The surface this antibody Fv covers on dynein light chain from Schistosomatidae is mostly helical, with loops at its edges. It mixes exposed hydrophobic and aromatic side chains with charged ones. All structures and binding outcomes here come from computation rather than experiment.

Target: MPDDQTKIIMAYMPKDMENNAINWFTEAYSTYTTFKDMADYLKQKFDHIYGRNWQCVIGRDFESSITHLDNNLIYFYSKSLEILLFKTAY

Starting design: VH: DVKLVESGGGLVKLGGSLKLSCAASGFTFSDYAMSWVRQTPEKRLELVAVIFPSGEQKYYPDTVKGRFTISRDNAQNTLYLQMSSLKSEDTALYYCARLDINDLEALDYWGQGTTLTVSS VL: DVVMTQTPLSLPVSLGDQASISCRSSQSLELFDGINYLHWYLQKPGQSPKLLIYKASNRFSGVPDRFSGSGSGTDFTLKISRVEAEDLGVYFCSQFYEYPFTFGGGTKLEIK

Folding the sequences together gives this model.
Amino acid sequence: MPDDQTKIIMAYMPKDMENNAINWFTEAYSTYTTFKDMADYLKQKFDHIYGRNWQCVIGRDFESSITHLDNNLIYFYSKSLEILLFKTAY
Amino acid sequence: DVKLVESGGGLVKLGGSLKLSCAASGFTFSDYAMSWVRQTPEKRLELVAVIFPSGEQKYYPDTVKGRFTISRDNAQNTLYLQMSSLKSEDTALYYCARLDINDLEALDYWGQGTTLTVSS
Amino acid sequence: DVVMTQTPLSLPVSLGDQASISCRSSQSLELFDGINYLHWYLQKPGQSPKLLIYKASNRFSGVPDRFSGSGSGTDFTLKISRVEAEDLGVYFCSQFYEYPFTFGGGTKLEIK
């Protein structure tokens, strides 16, 4: 199965948070059928556990330019999708 | 066999400082978030601070932000709370509690607490 | 902050009675995953709080099946089917939906 290809592209967060991002995305992927619902799940899970103002983008081919709080960003590839998860001030 | 033992409480004057400690055993300390929760003389429970497993991420409610610092030493299995600019409202029994963020998503084990009294 | 309101404040019972404690939140505690992040704690006299029910309805390890939790959204109930002496103390509900997580004011379960 090609889903053994989790690849971290950028990680600016502690390892435990990095692992949770990947694991909770895997849960979202197995539970929901739309990228919107997967992103909503991952964002809300991070808000719930680590505090408010997380943002999540899931897609197949996107570029981004964003501002994030220090040590609160991960960008990874999993299940043939790109996942960008980061915390903002507001 | 999870064990949390708080220490360092005592009598402190208004505006003073005090550092609490919590010794942890019976589990892999570095895998868990930890928290301080206090019980006021009126018996109300209030979150004081949270620290995540690496020690790099923390949460403080507005009531203590800027005055209290939570920290941890994962090599010594010890949680700390440095308190400063103490107010009468800070008088409470302070509990060390383990926060399970991956399964229960709750405070699952609590210590016996250590008492802080802030006197005028 | 999410305000947690418990009723009653005091609940006198006879041993063997059924007991019911209500907890209401100022906003829904249901996350997108369908889970209600509402917990129940028991503080027996002279002891620290102990986790009893997590995520509205799940008994923590070692908790007898006479304890059951139910409810969703903003309204939650803890029931004890047959009260025993070891069940006496103060019950707190708590939300872990969003920071700062908060506690109800407590319900004292006591003998008539």
């Amino acid at each position: 199965m090609p889903d053994d290809q989790t690849k971290i592209i950028m990680a600016y967060m502690p390892k435990d948070m990095e692992n949770n991002a990947i694991n909770w995305f895997t849960e979202a992927y197995s539970t929901y059928t739309t990228f919107k619902d997967m992103a909503d799940y991952l964002k809300q899970k991070f808000d719930h556990i680590y505090g408010r103002n997380w943002q999540c983008v899931i897609g197949r081919d996107f570029e981004s330019s964003i501002t994030h709080l220090d040590n609160n960003l991960i960008y990874f590839y999993s299940k043939s999708l790109e996942i960008l998860l980061f915390k903002t001030a507001y | 066999d999870v064990k949390l033992v708080e220490s360092g409480g005592g009598l402190v004057k208004l505006g003073g400082s005090l550092k609490l400690s919590c010794a942890a055993s019976g589990f892999t300390f570095s895998d868990y978030a930890m928290s301080w929760v206090r019980q006021t003389p009126e018996k109300r429970l209030e979150l004081v601070a949270v620290i995540f497993p690496s020690g790099e991420q923390k949460y403080y409610p507005d009531t203590v932000k800027g005055r209290f610092t939570i920290s941890r030493d994962n090599a010594q299995n010890t949680l700390y709370l440095q308190m400063s600019s103490l107010k009468s409202e800070d008088t409470a029994l302070y509990y060390c509690a383990r926060l399970d963020i991956n399964d229960l998503e709750a405070l699952d084990y609590w210590g016996q607490g250590t008492t802080l009294t802030v006197s005028s | 902050d999410v305000v947690m309101t418990q009723t009653p404040l005091s609940l006198p019972v006879s041993l063997g009675d059924q007991a019911s404690i209500s907890c209401r939140s100022s906003q829904s505690l249901e996350l997108f995953d369908g889970i209600n992040y509402l917990h129940w704690y028991l503080q027996k006299p002279g002891q620290s709080p102990k986790l009893l029910i997590y995520k509205a309805s799940n008994r923590f390890s070692g908790v007898p099946d006479r304890f059951s939790g139910s409810g969703s959204g903003t309204d939650f109930t803890l029931k004890i089917s047959r009260v025993e002496a070891e069940d006496l103390g103060v019950y707190f509900c708590s939300q872990f939906y969003e920071y700062p997580f908060t506690f109800g004011g407590g319900t004292k379960l006591e003998i008539k």

Numbering is sequential along each chain, not by an antibody scheme. Binder residues are marked HC (heavy chain) or LC (light chain), and unmarked residues are the target's.

At the start, the HC loops cover P14, D16, M17, N20, I49 and Y50. LC CDR-L1 lies along the helix running from D37 to H48, and CDR-L3 meets that helix's end.

The first candidate, HC I101→T in CDR-H3, ranks lower than the starting design. Isoleucine rests against I49 and Y50, while threonine reaches only I49, and neighbouring HC N102 loses its hydrogen bond to N20. A smaller, more polar side chain probably covers this hydrophobic patch less well.

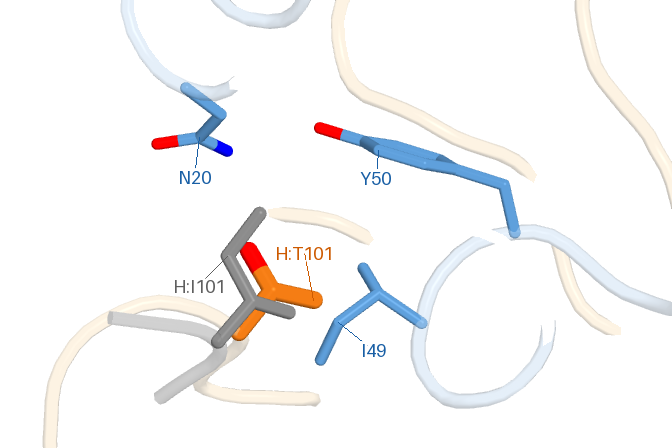
HC I101→T near N20, I49 and Y50, with the old side chain gray, the new one orange and target residues blue. These views use one predicted model apiece and draw its polar contacts as dashes; the text goes by what most predictions agree on, which may be fewer bonds.

With LC F32→P in CDR-L1, predicted binding is reduced. Phenylalanine spreads across Y32, D37, D40, Y41 and Q44. Proline touches Q44 and trades a backbone hydrogen bond with that residue for one with Y32, while LC L31 loses Q44. The compact ring likely leaves too much of this face uncovered.

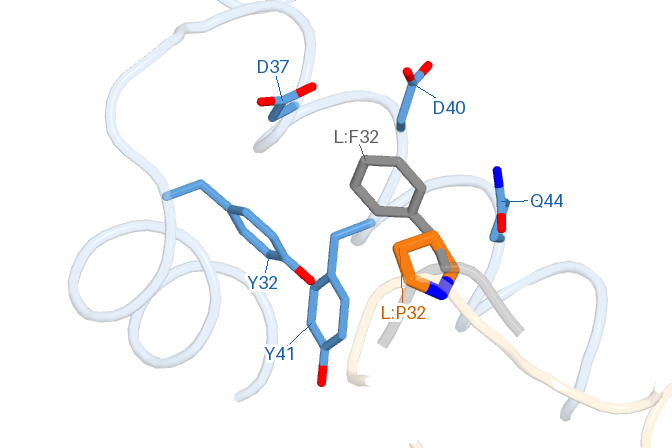
LC F32→P beside Y32, D37, D40, Y41 and Q44.

LC F96→M in CDR-L3 gives a better predicted binder and becomes the best design so far. Both residues hydrogen-bond to H48 through their backbone, so the contacts do not explain the gain. Flexible methionine may simply fit better within the loop.

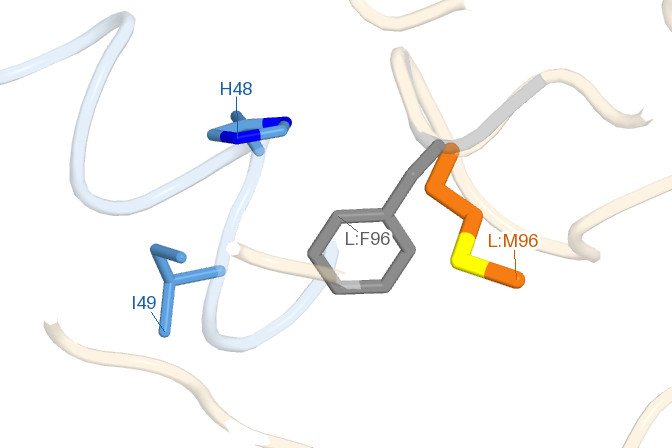
LC F96→M with H48 and I49.

Next come LC Y97→R and LC E98→D together, and predicted binding is improved, so both are carried forward. The backbone bond from LC 97 to H48 persists, and LC 98 still only grazes R52. In CDR-H2, HC Q57 gains a hydrogen bond to N72. That could reflect a subtle reseating, but neither substitution can be credited alone.

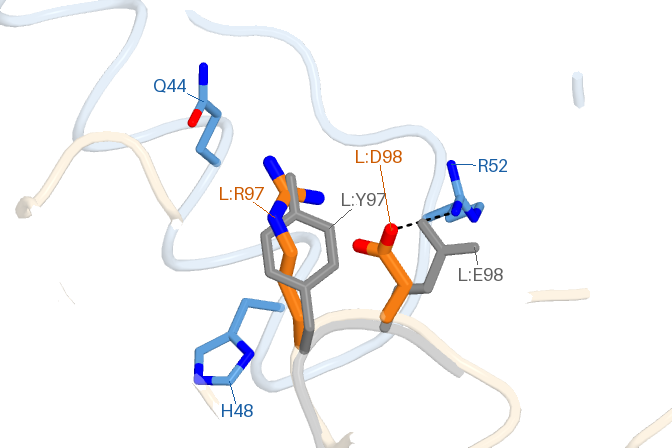
LC Y97→R and LC E98→D near Q44, H48 and R52.

LC Y37→E leaves predicted binding essentially unchanged and is not kept. Glutamate lies against H48 as tyrosine does, suggesting that this CDR-L1 contact needs no aromatic ring. The HC Q57 bond to N72, the LC R97 bond to H48 and LC F32 packing against Q44 disappear without evident cost.

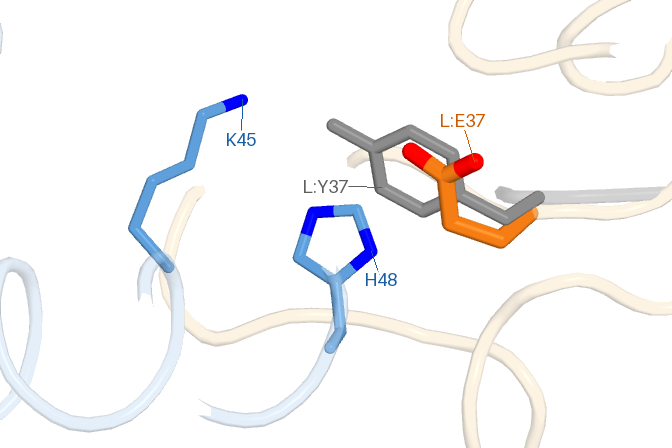
LC Y37→E beside K45 and H48.

HC Q57→E also ranks about level with the best design so far, which stays. Glutamate keeps M17 and N72 and forms a salt bridge with K87, but gives up P14 and the bond to the N71 backbone. HC S54 also loses P14, and HC E56 its bond to N71. The new charge pair plausibly just offsets these losses.

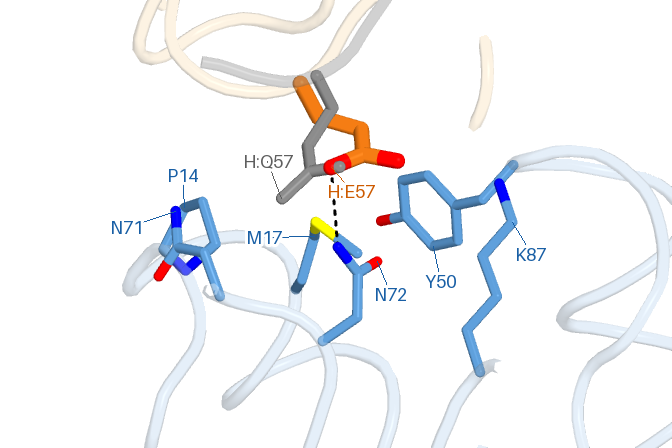
HC Q57→E among P14, M17, Y50, N71, N72 and K87.

HC F52→T in CDR-H2 makes a much poorer predicted binder. Phenylalanine spans I49 and Y50, whereas threonine retains only Y50. HC S54 leaves P14, HC E105 stops packing against I49, and the HC N102 bond to N20 goes. The ring seems to help seat the surrounding loops as well as cover the patch.

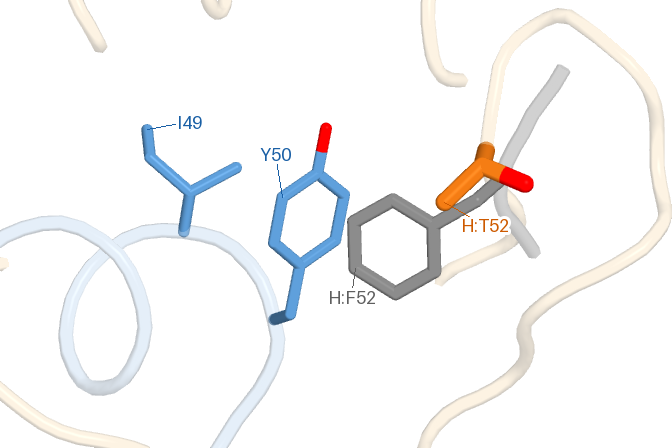
HC F52→T next to I49 and Y50.

At the same position, HC F52→I ranks far lower too. Isoleucine touches P14, M17 and Y50 but misses I49, and HC S54 again loses P14. Hydrophobicity alone is apparently insufficient, perhaps because a branched side chain lacks the ring's flat shape and reach.

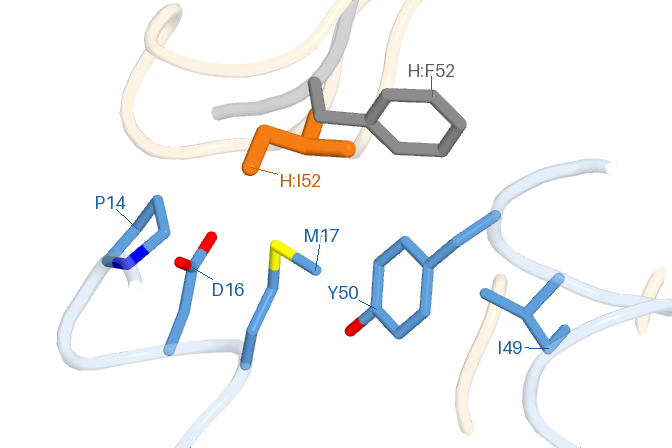
HC F52→I among P14, D16, M17, I49 and Y50.

When HC F52→Y is combined with LC F32→G, predicted binding is sharply reduced. Tyrosine keeps I49 and Y50 and adds a hydrogen bond to the I49 backbone. Glycine makes backbone bonds to Y32 and Q44 but has no side chain to cover the helix. That lost packing is the likelier cause, although the tyrosine is not tested alone.

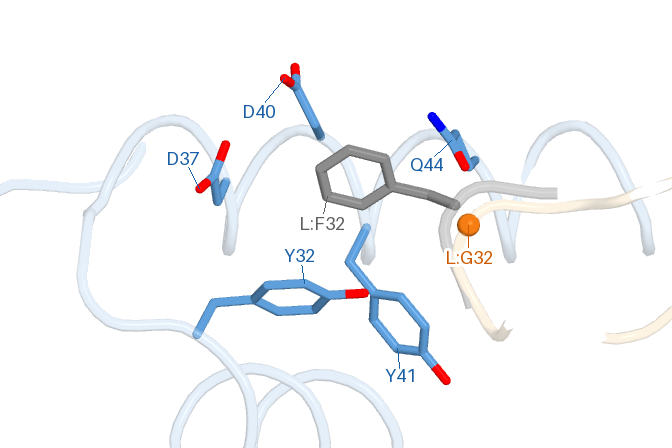
LC F32→G beside Y32, D37, D40, Y41 and Q44.

The candidate carrying LC L31→V and LC Y37→S ranks much lower. Valine still meets H48, but serine hardly reaches it, and the Fv moves on the target. HC contacts with P14, N72 and N20 are lost through HC S54, HC Q57 and HC N102 respectively. Shortening both side chains may remove support around H48 that the longer glutamate at LC 37 preserved.

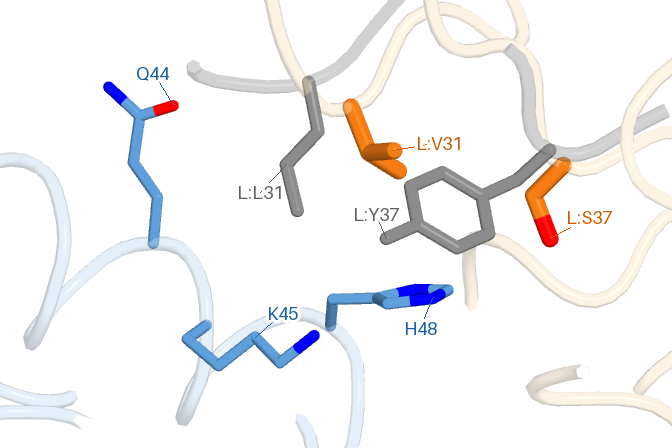
LC L31→V and LC Y37→S near Q44, K45 and H48.

Pairing HC Q57→L with HC N102→D yields a far poorer predicted binder. Leucine holds M17 but loses P14, and its side chain cannot replace glutamine's hydrogen bonds to N71 and N72. Aspartate only brushes N20, where asparagine makes a hydrogen bond. Either loss of polar contact could be responsible.

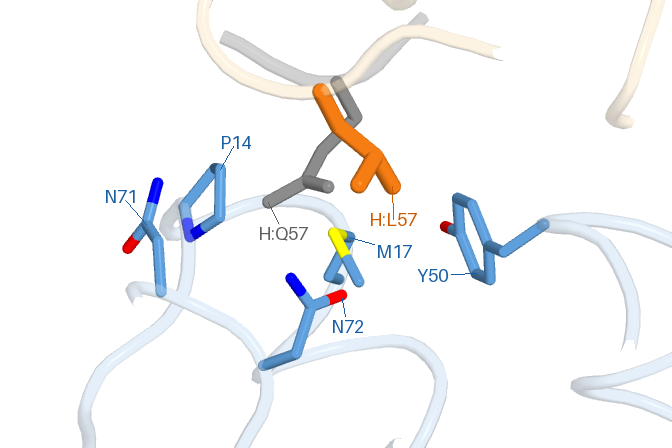
HC Q57→L among P14, M17, Y50, N71 and N72.

HC F52→Q ranks lower, though less severely than threonine or isoleucine there. Glutamine touches Y50 and hydrogen-bonds to the I49 backbone instead of packing against that residue. LC Y99 gains contact with H48, while HC N102 loses its N20 bond. The polar link to I49 may partly compensate for the missing ring.

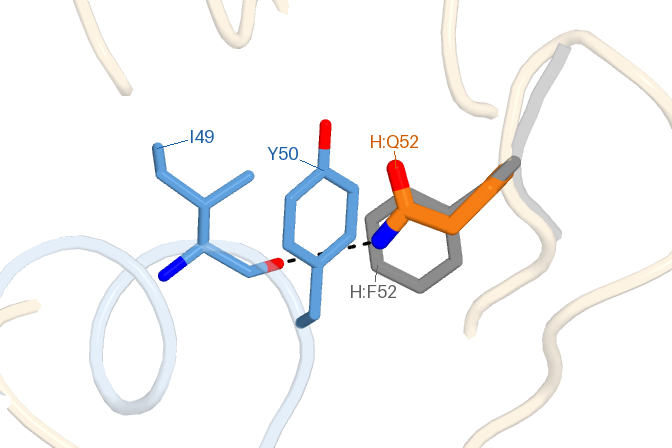
HC F52→Q next to I49 and Y50.

Predicted binding is greatly reduced by LC Y99→K in CDR-L3. Lysine preserves the hydrogen bond to the I49 backbone but not tyrosine's packing against I49 and G51. Elsewhere, HC Q57 loses its N71 bond, and packing goes between HC E105 and I49 and between LC F32 and Y32. The ring's surface probably matters beyond its hydrogen bond, and a positive charge near R52 may be unwelcome.

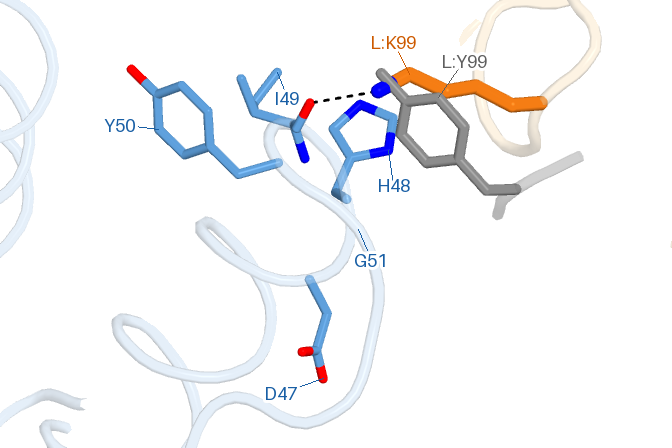
LC Y99→K with D47, H48, I49, Y50 and G51.

With HC E56→V and LC F32→L, predicted binding is about the same, and neither is adopted. Valine keeps P14 and replaces the hydrogen bond to N71 with nonpolar contact. Leucine loses packing against Y32 and D37 but still covers D40, Y41 and Q44, with backbone bonds to Y32 and Q44. A sizeable aliphatic residue may suffice here, unless the valine is masking a cost.

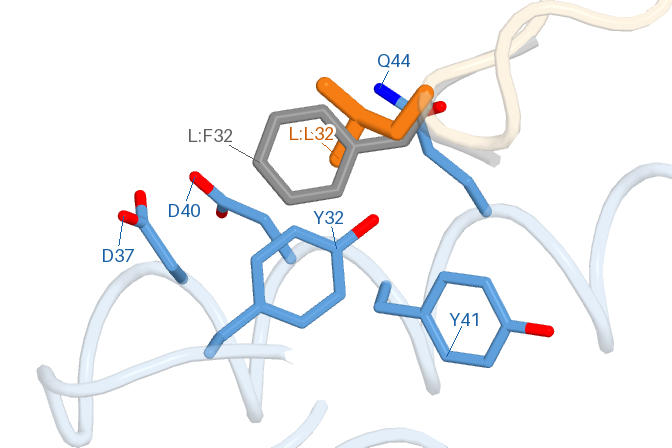
LC F32→L beside Y32, D37, D40, Y41 and Q44.

LC D33→S together with LC D98→T ranks far lower. The light touch of LC D33 on Y41 and K45 vanishes, LC 98 remains at the margin of R52, and the Fv binds in a different modelled orientation. Such faint contacts hardly explain the drop. Removing negative charge near K45 and R52 might contribute, as might altered loop shapes.

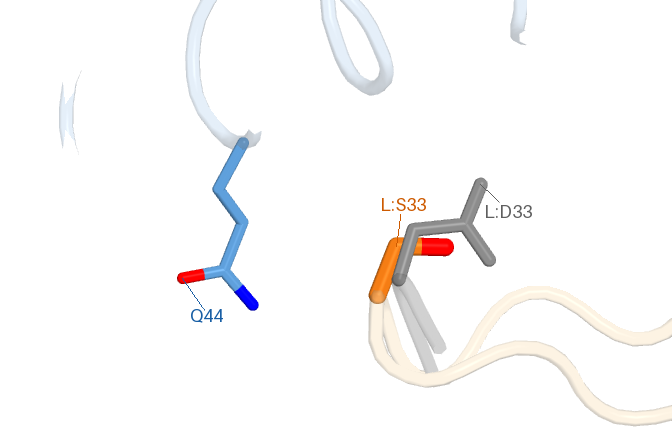
LC D33→S near Q44, with the old binder superimposed on the new pose.

LC F101→Y in CDR-L3 ranks higher and becomes the best design so far. Phenylalanine has no consistent target contact, whereas tyrosine hydrogen-bonds to the H48 backbone, presumably through its added hydroxyl. LC Y99 also gains packing against H48. This firmer hold on the helix end seems to outweigh the loss of the HC S54 contact with P14 and the HC Q57 bond to N72.

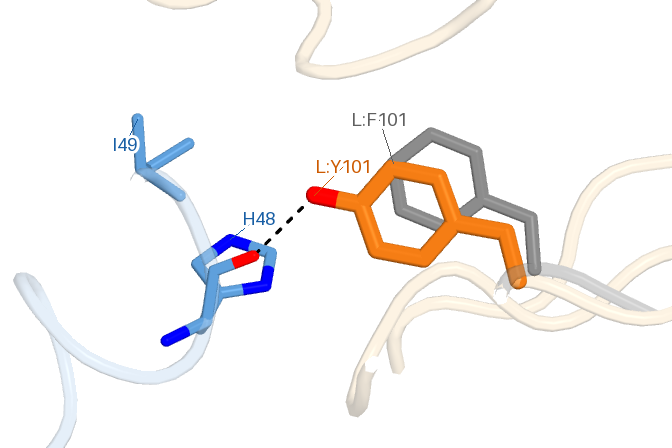
LC F101→Y with H48 and I49.

HC F52→R with HC S54→G produces a much poorer predicted binder. Beforehand, phenylalanine covers I49 and Y50 and serine skims P14 and D16. Afterwards the Fv cannot be placed reliably, so new contacts cannot be read. A charge at the hydrophobic patch and a looser CDR-H2 are both possible causes.

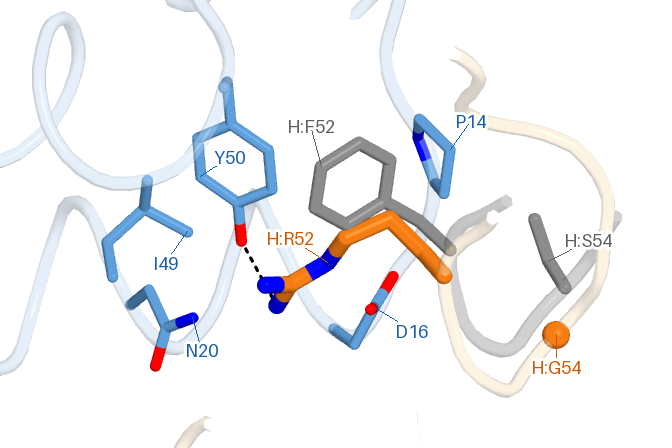
HC F52→R and HC S54→G near P14, D16, N20, I49 and Y50.

The best design overall carries LC F96→M, LC Y97→R, LC E98→D and LC F101→Y, all in CDR-L3. It ranks far higher than the start, and its interface is predicted with confidence.

Final design: VH: DVKLVESGGGLVKLGGSLKLSCAASGFTFSDYAMSWVRQTPEKRLELVAVIFPSGEQKYYPDTVKGRFTISRDNAQNTLYLQMSSLKSEDTALYYCARLDINDLEALDYWGQGTTLTVSS VL: DVVMTQTPLSLPVSLGDQASISCRSSQSLELFDGINYLHWYLQKPGQSPKLLIYKASNRFSGVPDRFSGSGSGTDFTLKISRVEAEDLGVYFCSQMRDYPYTFGGGTKLEIK

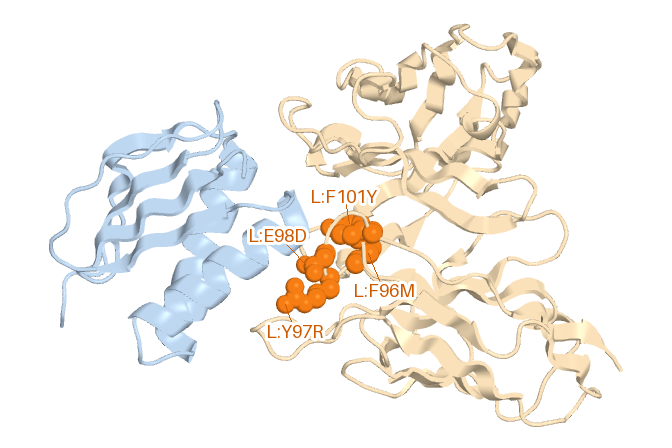
The final complex, with the target pale blue, the binder pale orange and side chains that differ from the start as orange spheres.

For this target, the predictions favor a binder centred on H48, I49 and Y50. They prefer phenylalanine at HC 52 and hydrophobic bulk at HC 101 over I49 and Y50, with tyrosine at LC 99 against I49 and G51. Around H48 they favor tyrosine at LC 101 to reach the backbone, methionine at LC 96, and the arginine and aspartate pair at LC 97 and LC 98. The face around Y41 and Q44 appears to want a large hydrophobic residue at LC 32.

At the rim, glutamine or glutamate suits HC 57. The favored design also retains HC N102 at N20 and the HC E105 salt bridge to K45, though neither is tested alone. The predictions argue against trading the central rings for small, branched or charged side chains, shortening LC 31 and LC 37 together, or removing the acids at LC 33 and LC 98 together.